User: A phenylalanine stands out on this target, an exposed aromatic ring in a site that also carries many charged residues. The target is a type II toxin-antitoxin system PemK/MazF family toxin from Sphingomonadales, possibly just one domain of it.
Target sequence: MIDLRRGDVVFYGERGEFTGKLRPGVIVQRESTLADSPSITVCGITSFSMPTHAARVALSPSPENGLEEQSFAMIDKIASISRSRVRRVFGHLNPDEINAIDRALRSWLQL
The binder is an 86-residue minibinder, and this starting design is the first reference.
Starting binder sequence: MVFKVKSTMNYKGKTKEVEAEGIRTLDDFAAAVLRHKDIALDLSDDILRQVARELFFIAKNVEEDVFDAEFDQGGINVVTHFEKTQ

The two are predicted to dock like this:
């Protein structure tokens, strides 16, 4: 069983056969559920800078988060995917980044 | 590492597919993605290069020899099928 953590930066697949169409994202699911959950909740990540009205959290590139350029967690692009569709963990967010995502998720979901 | 690609853009109800091989660098891939420009004349070359950059970031970091990567932002959808040829 692969050890996934909240805040892991991953490539994951959506729709399509087998692994699906790959994209980058971050695991936002409650840590205590990740060892045994058949489903993994992720938010998409993009480096695309085109203005949108969607909620976004800025992520500066770092060796730890594995991002290579200014990126954004897309709080409105939440997906629940099969565990098998998490293809690779390539980084992990630091505590400040995770806290920013926590605040944005509470706001977006009105919690 | 060298790719053969089939890149399909959907934009404002229009669809175009481009194919290229011998893709070694981001610049090679970006040139292929820019060929979608005729269905996306209102998009700048810089926007299309951003699309290429995100897709190629995925491609250079995936271990599979054959896979799809997707960009889906701002009403721009590009799915690219990558196949490693060396």
What holds the two together?

Model: That phenylalanine is the target's F11. In the modelled complex, F57, I58 and N61 on the binder's second helix all pack against it. Nearby, the binder's E54 and Q50 hydrogen-bond to the target's T46-S49 stretch, while its third strand pairs with the target's L22. Everything here is computed, not measured: a structure prediction model supplies the structures, and its scoring of each interface supplies the outcomes.

User: Start with V62, in the loop after that helix, where it packs on the target's L22. Does V62I hurt the binder's binding?

Model: No, it is predicted to help, so V62I joins the reference. V62 touches only L22, whereas I62 reaches both L22 and F11. The likely reason is size: a slightly larger nonpolar side chain covers more of a nonpolar patch.

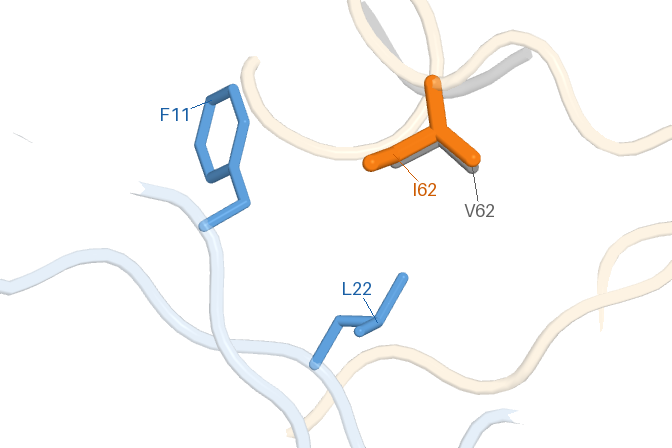
Close-up of V62I beside the target's F11 and L22, with the old side chain gray, the new one orange and the target's residues blue. Dashes in these pictures mark polar contacts in a single prediction; only those that persist from model to model count as bonds in the text.

User: Next to it, at the end of the helix, N61 packs on the target's F11, and its backbone hydrogen-bonds to R88. Could N61F cost the binder some of its grip?

Model: Yes, the predicted grip loosens, and the reference stays as it was. F61 keeps both contacts and adds packing on the target's E68. New salt bridges even appear elsewhere, from the binder's E63 to R88 and E70 to R15. A plausible problem is polarity, since a greasy ring offers nothing to the charge on E68.

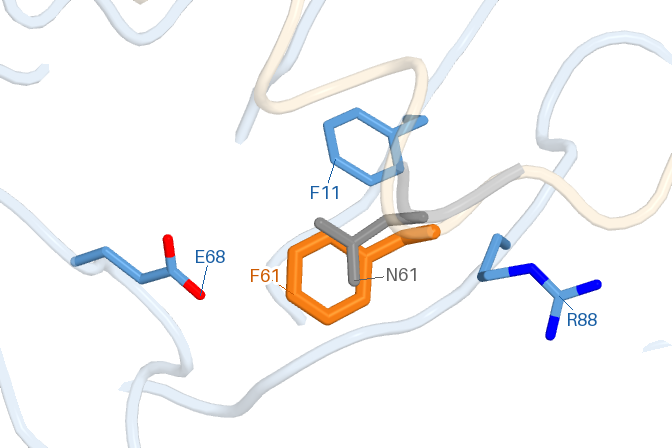
Close-up of N61F with the target's F11, E68 and R88.

User: A69 is a small residue on the third strand, close to the target's L22 but hardly in contact with it. Is A69I an upgrade over the reference?

Model: No, it's a steep downgrade by prediction. I69 does pack on L22, but the binder's I58 loses its contacts with L22 and R23, and D68 loses K21. Two new hydrogen bonds from the binder's Q73, to T46 and R56, don't make up for it. The bulkier side chain probably crowds a tight spot and disturbs its neighbours.

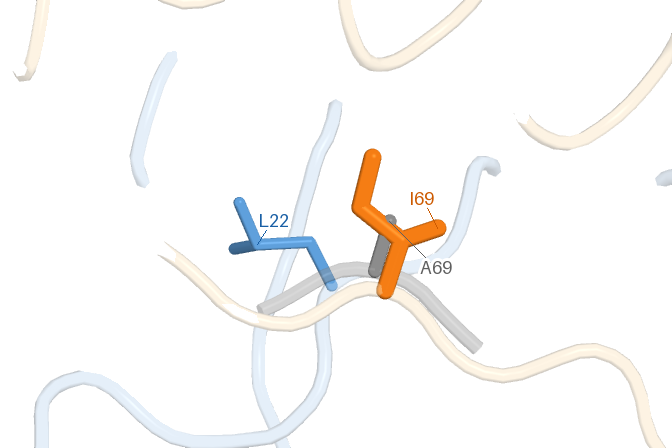
Close-up of A69I with the target's L22.

User: Back to F57, the helix residue packed against the target's F11, E68 and F90. Would you expect F57S to help the binder engage the target?

Model: No, it should hinder engagement badly. S57 only grazes F11 and loses E68 and F90 altogether, while the binder's I58 also lets go of R23. Serine is presumably too small and too polar to replace an aromatic ring between two others.

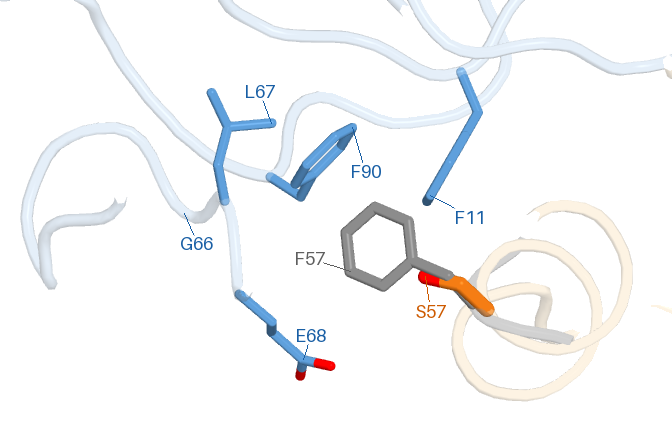
Close-up of F57S with the target's F11, G66, L67, E68 and F90.

User: Now the isoleucine gained at position 62. Is it true that I62M would leave binding unaffected?

Model: Yes, predicted binding is essentially unchanged, so the reference keeps I62. M62 packs on the same two target residues, F11 and L22. Both side chains are nonpolar and similar in size, which may be all this position asks for.

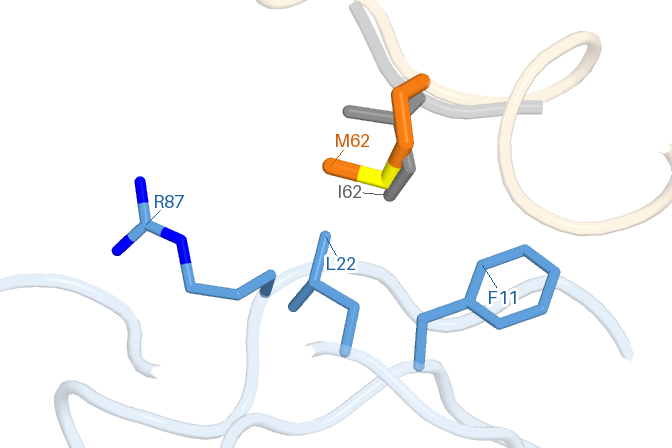
Close-up of I62M with the target's F11, L22 and R87.

User: What if position 57 stays nonpolar but loses its ring? Does F57V hurt binding?

Model: Yes, the model expects it to hurt binding severely. Like serine, V57 barely reaches F11 and misses E68 and F90. The binder's E70 also ends up near the target's E14, a like charge, though Q73 gains a hydrogen bond to R56. Being nonpolar is apparently not enough here; valine looks too small.

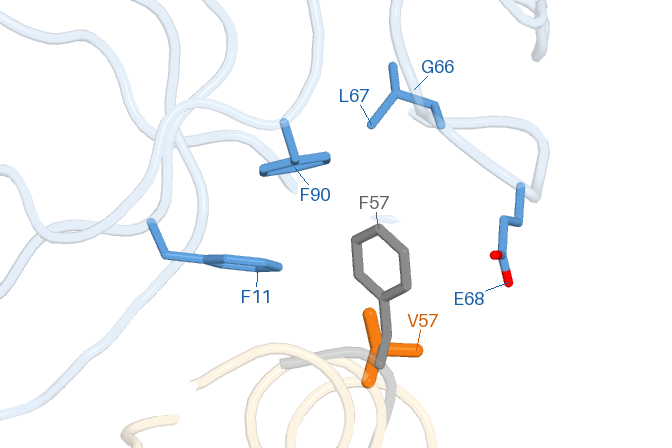
Close-up of F57V with the target's F11, G66, L67, E68 and F90.

User: One residue along the helix, I58 packs on the target's F11, L22, R23 and P24. Could I58L cost the binder some grip?

Model: Yes, and the predicted loss is large. The contacts don't really explain it: L58 touches the same four target residues, and the only listed loss is the binder's F67 coming off L22. Leucine is the same size but branches differently, so the fit may depend on shape.

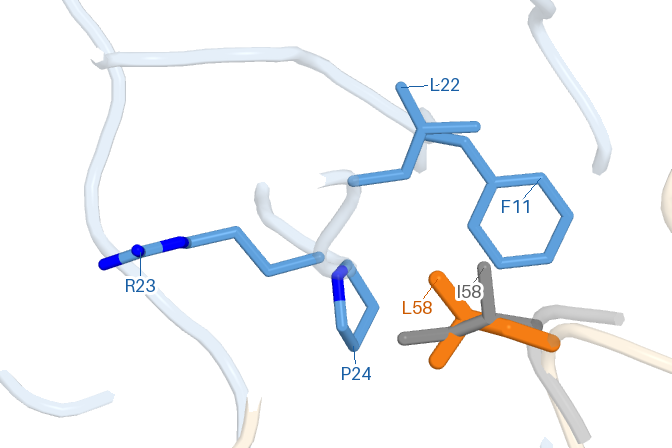
Close-up of I58L with the target's F11, L22, R23 and P24.

User: I76, on the binder's fourth strand, sits at the margin, just within reach of the target's F48. Is I76K an upgrade?

Model: No, it's a sideways move in the predictions, and the reference keeps I76. K76 packs on F48 more fully than isoleucine did, yet that brings no predicted benefit. A contact this marginal may simply carry little weight.

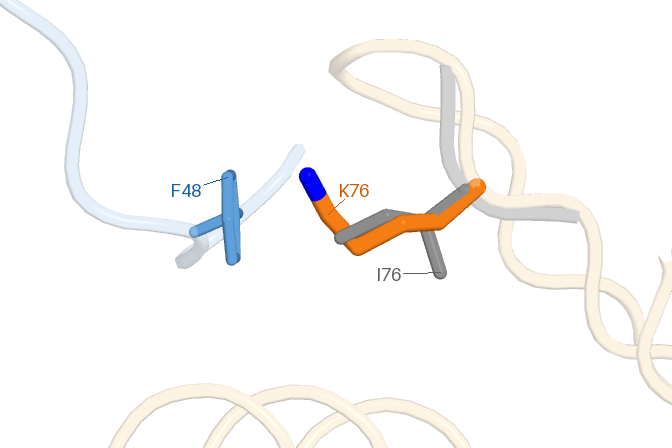
Close-up of I76K with the target's F48.

User: Would you expect F57D, which puts a negative charge at position 57, to help the binder engage the target?

Model: No, it should hinder engagement severely. D57 loses the packing on F11, E68 and F90 and sits close to the target's E68 and E69, both negative too. Repulsion likely adds to the loss of the ring. Elsewhere, the binder's E70 gains a salt bridge with R15, and Q73 gains hydrogen bonds to T46 and R56, without rescuing the design.

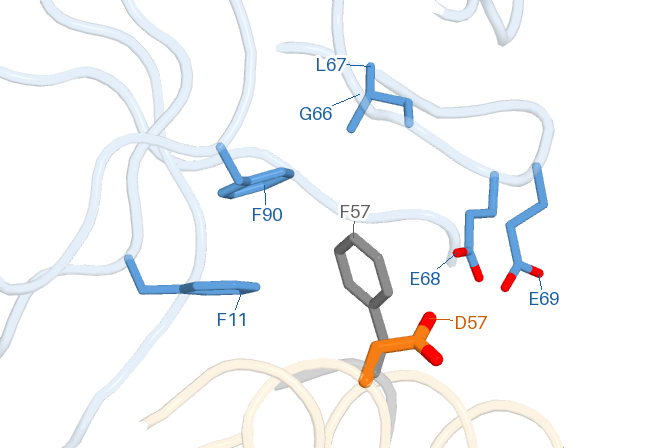
Close-up of F57D with the target's F11, G66, L67, E68, E69 and F90.

User: F67, on the third strand, packs on the target's L22. Is it true that F67I would leave binding unaffected?

Model: Yes, essentially unaffected, according to the model, and F67 stays in the reference. I67 still packs on L22. One nonpolar side chain seems to serve as well as the other here, with no sign that a ring is needed.

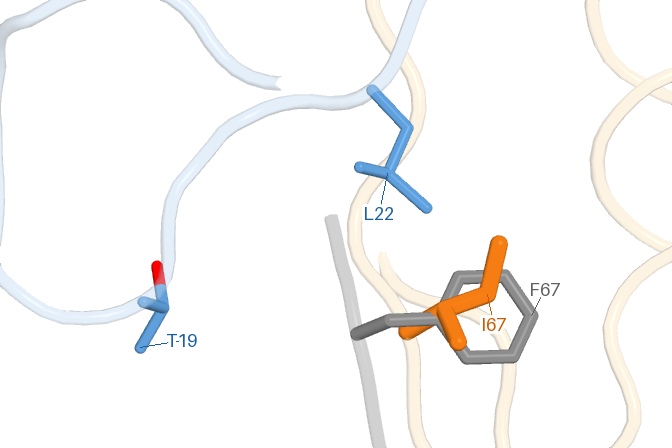
Close-up of F67I with the target's T19 and L22.

User: Tyrosine would keep the ring at position 57 and add a hydroxyl. Does F57Y hurt binding?

Model: Yes, it is predicted to hurt binding badly, and the contacts don't show why. Y57 still packs on F11, E68 and F90, and its side chain adds a hydrogen bond to the backbone of the target's G66. The binder's Q73 gains hydrogen bonds as well, to T46 and R56. Perhaps the added polar group is costly in a spot that suits a plain ring.

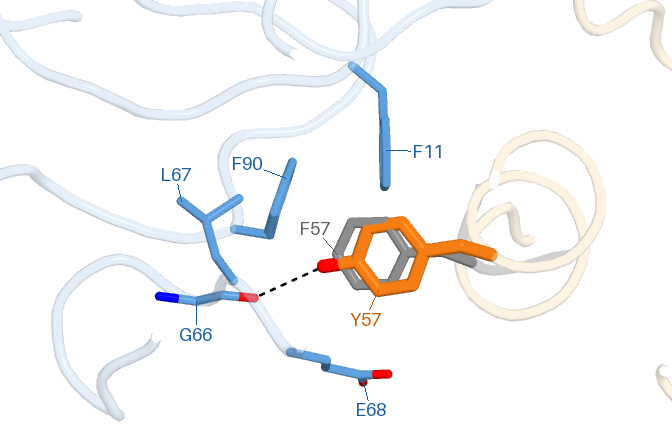
Close-up of F57Y with the target's F11, G66, L67, E68 and F90.

User: Earlier in the helix, Q50 packs on the target's F48, and its side chain hydrogen-bonds to the backbone of S49. Could Q50A cost the binder some grip?

Model: Yes, the modelled grip loosens. A50 still packs on F48 but can't make the hydrogen bond to S49. Losing that polar contact is the likeliest cause, and a new salt bridge between the binder's E70 and the target's R15 doesn't offset it.

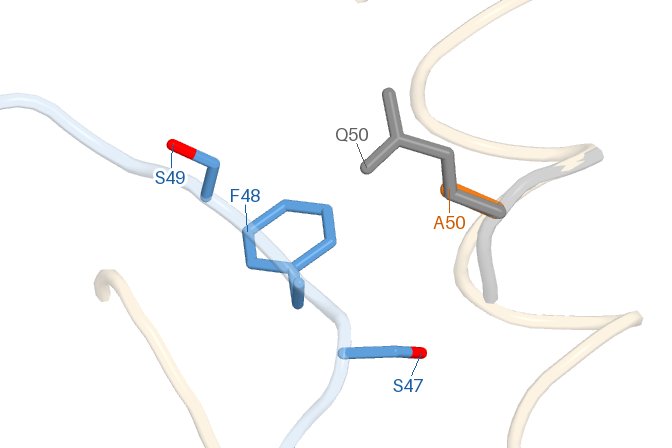
Close-up of Q50A with the target's S47, F48 and S49.

User: Is I76R an upgrade, giving position 76 a longer, positively charged side chain?

Model: No, it's another sideways move by prediction. R76 brushes F48 much as I76 does. Elsewhere, the binder's Q73 gains a hydrogen bond to R56 while I58 loses contact with R23. The margin of the interface again seems tolerant.

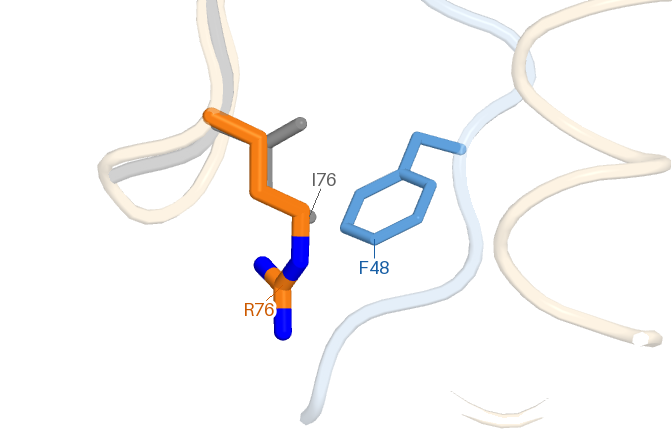
Close-up of I76R with the target's F48.

User: E54, mid-helix, packs on the target's T46 and hydrogen-bonds to T46 and S47. Would you expect E54Y to help the binder engage the target?

Model: No, it should hinder engagement. Y54 keeps T46 and adds packing on P24, but all the hydrogen bonds from E54 disappear. The binder's R53 and I58 also lose packing, on E69 and R23. Swapping polar contacts for aromatic surface looks like a poor trade beside T46 and S47.

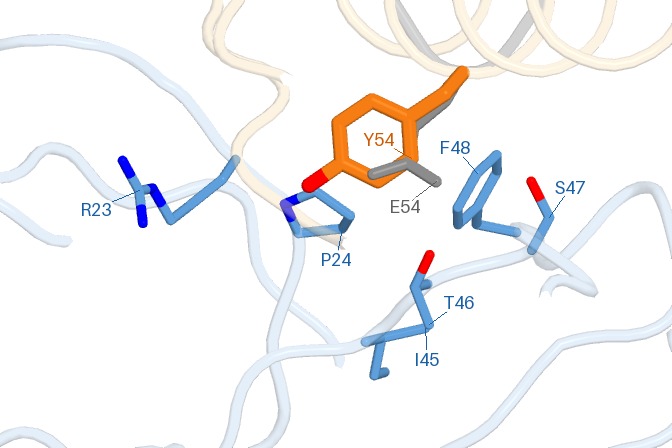
Close-up of E54Y with the target's R23, P24, I45, T46, S47 and F48.

User: Asparagine is polar but shorter and uncharged. Is it true that E54N would leave binding unaffected?

Model: No, binding would drop, by the model's estimate. N54 keeps the hydrogen bonds to T46 and S47 but loses its packing on T46, and R53 and I58 lose the same contacts as with tyrosine. The shorter side chain may fill the site less well, though its missing charge could matter too.

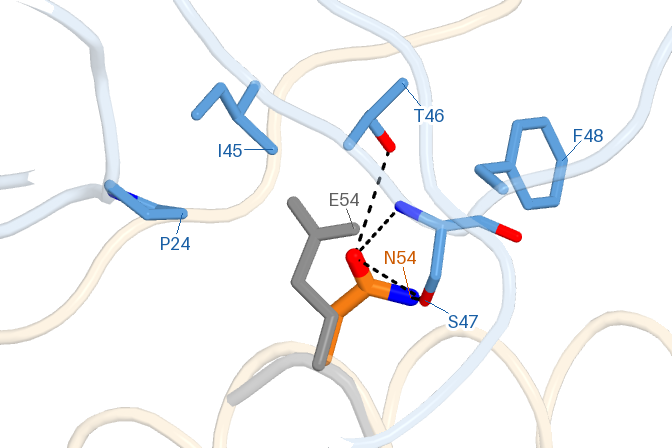
Close-up of E54N with the target's P24, I45, T46, S47 and F48.

User: Return to N61, this time with a positive charge. Does N61K hurt binding?

Model: No, it is predicted to help, and N61K joins V62I in the reference. K61 keeps its packing on F11 and its backbone hydrogen bond to R88, then adds packing on E68 and F90 and a salt bridge with E68. That opposite charge is the likely advantage. The binder's E63 also forms a salt bridge with R88, but it did so with N61F too, so that alone doesn't explain the gain.

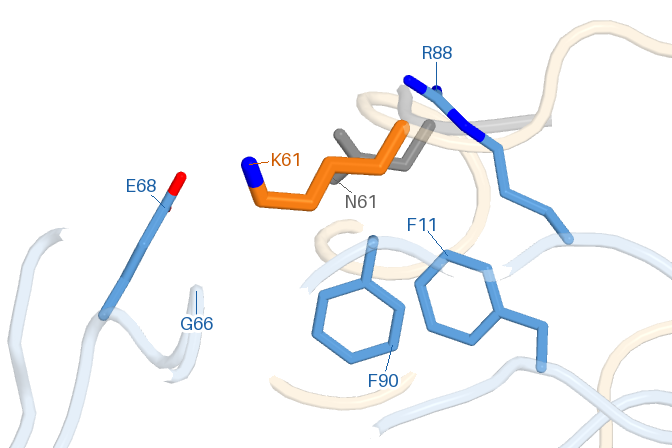
Close-up of N61K with the target's F11, G66, E68, R88 and F90.

User: So which design comes out best overall?

Model: The one carrying V62I and N61K, with predicted binding far better than the starting design's.
Best binder sequence: MVFKVKSTMNYKGKTKEVEAEGIRTLDDFAAAVLRHKDIALDLSDDILRQVARELFFIAKKIEEDVFDAEFDQGGINVVTHFEKTQ

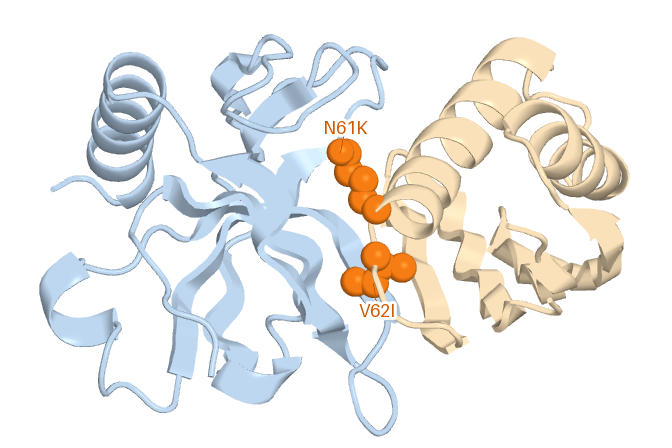
The whole final complex, target pale blue and binder pale orange, with the side chains changed from the start, at positions 61 and 62, as orange spheres.

User: What does this target want from a binder, then?

Model: The predictions favor a helix that presents a phenylalanine at 57 to the target's F11 and F90. Serine, valine, aspartate and even tyrosine all fare far worse there. They favor isoleucine over leucine at 58, for reasons the contacts leave open, and a medium-sized nonpolar side chain at 62, where isoleucine and methionine score alike.

Beside the target's E68, they favor a positive charge: lysine at 61 does better than asparagine, and phenylalanine does worse. Facing T46-S49, they favor keeping glutamate at 54 and glutamine at 50, since every replacement tried there weakens predicted binding.

On the third strand, alanine at 69 is best left small, while 67 accepts phenylalanine or isoleucine. Position 76 tolerates isoleucine, lysine or arginine, so it offers little to gain from these choices. What to avoid is bulk at 69, negative charge near E68 and E69, and trust in contact counts alone: F57Y adds a hydrogen bond and is still predicted to bind far worse.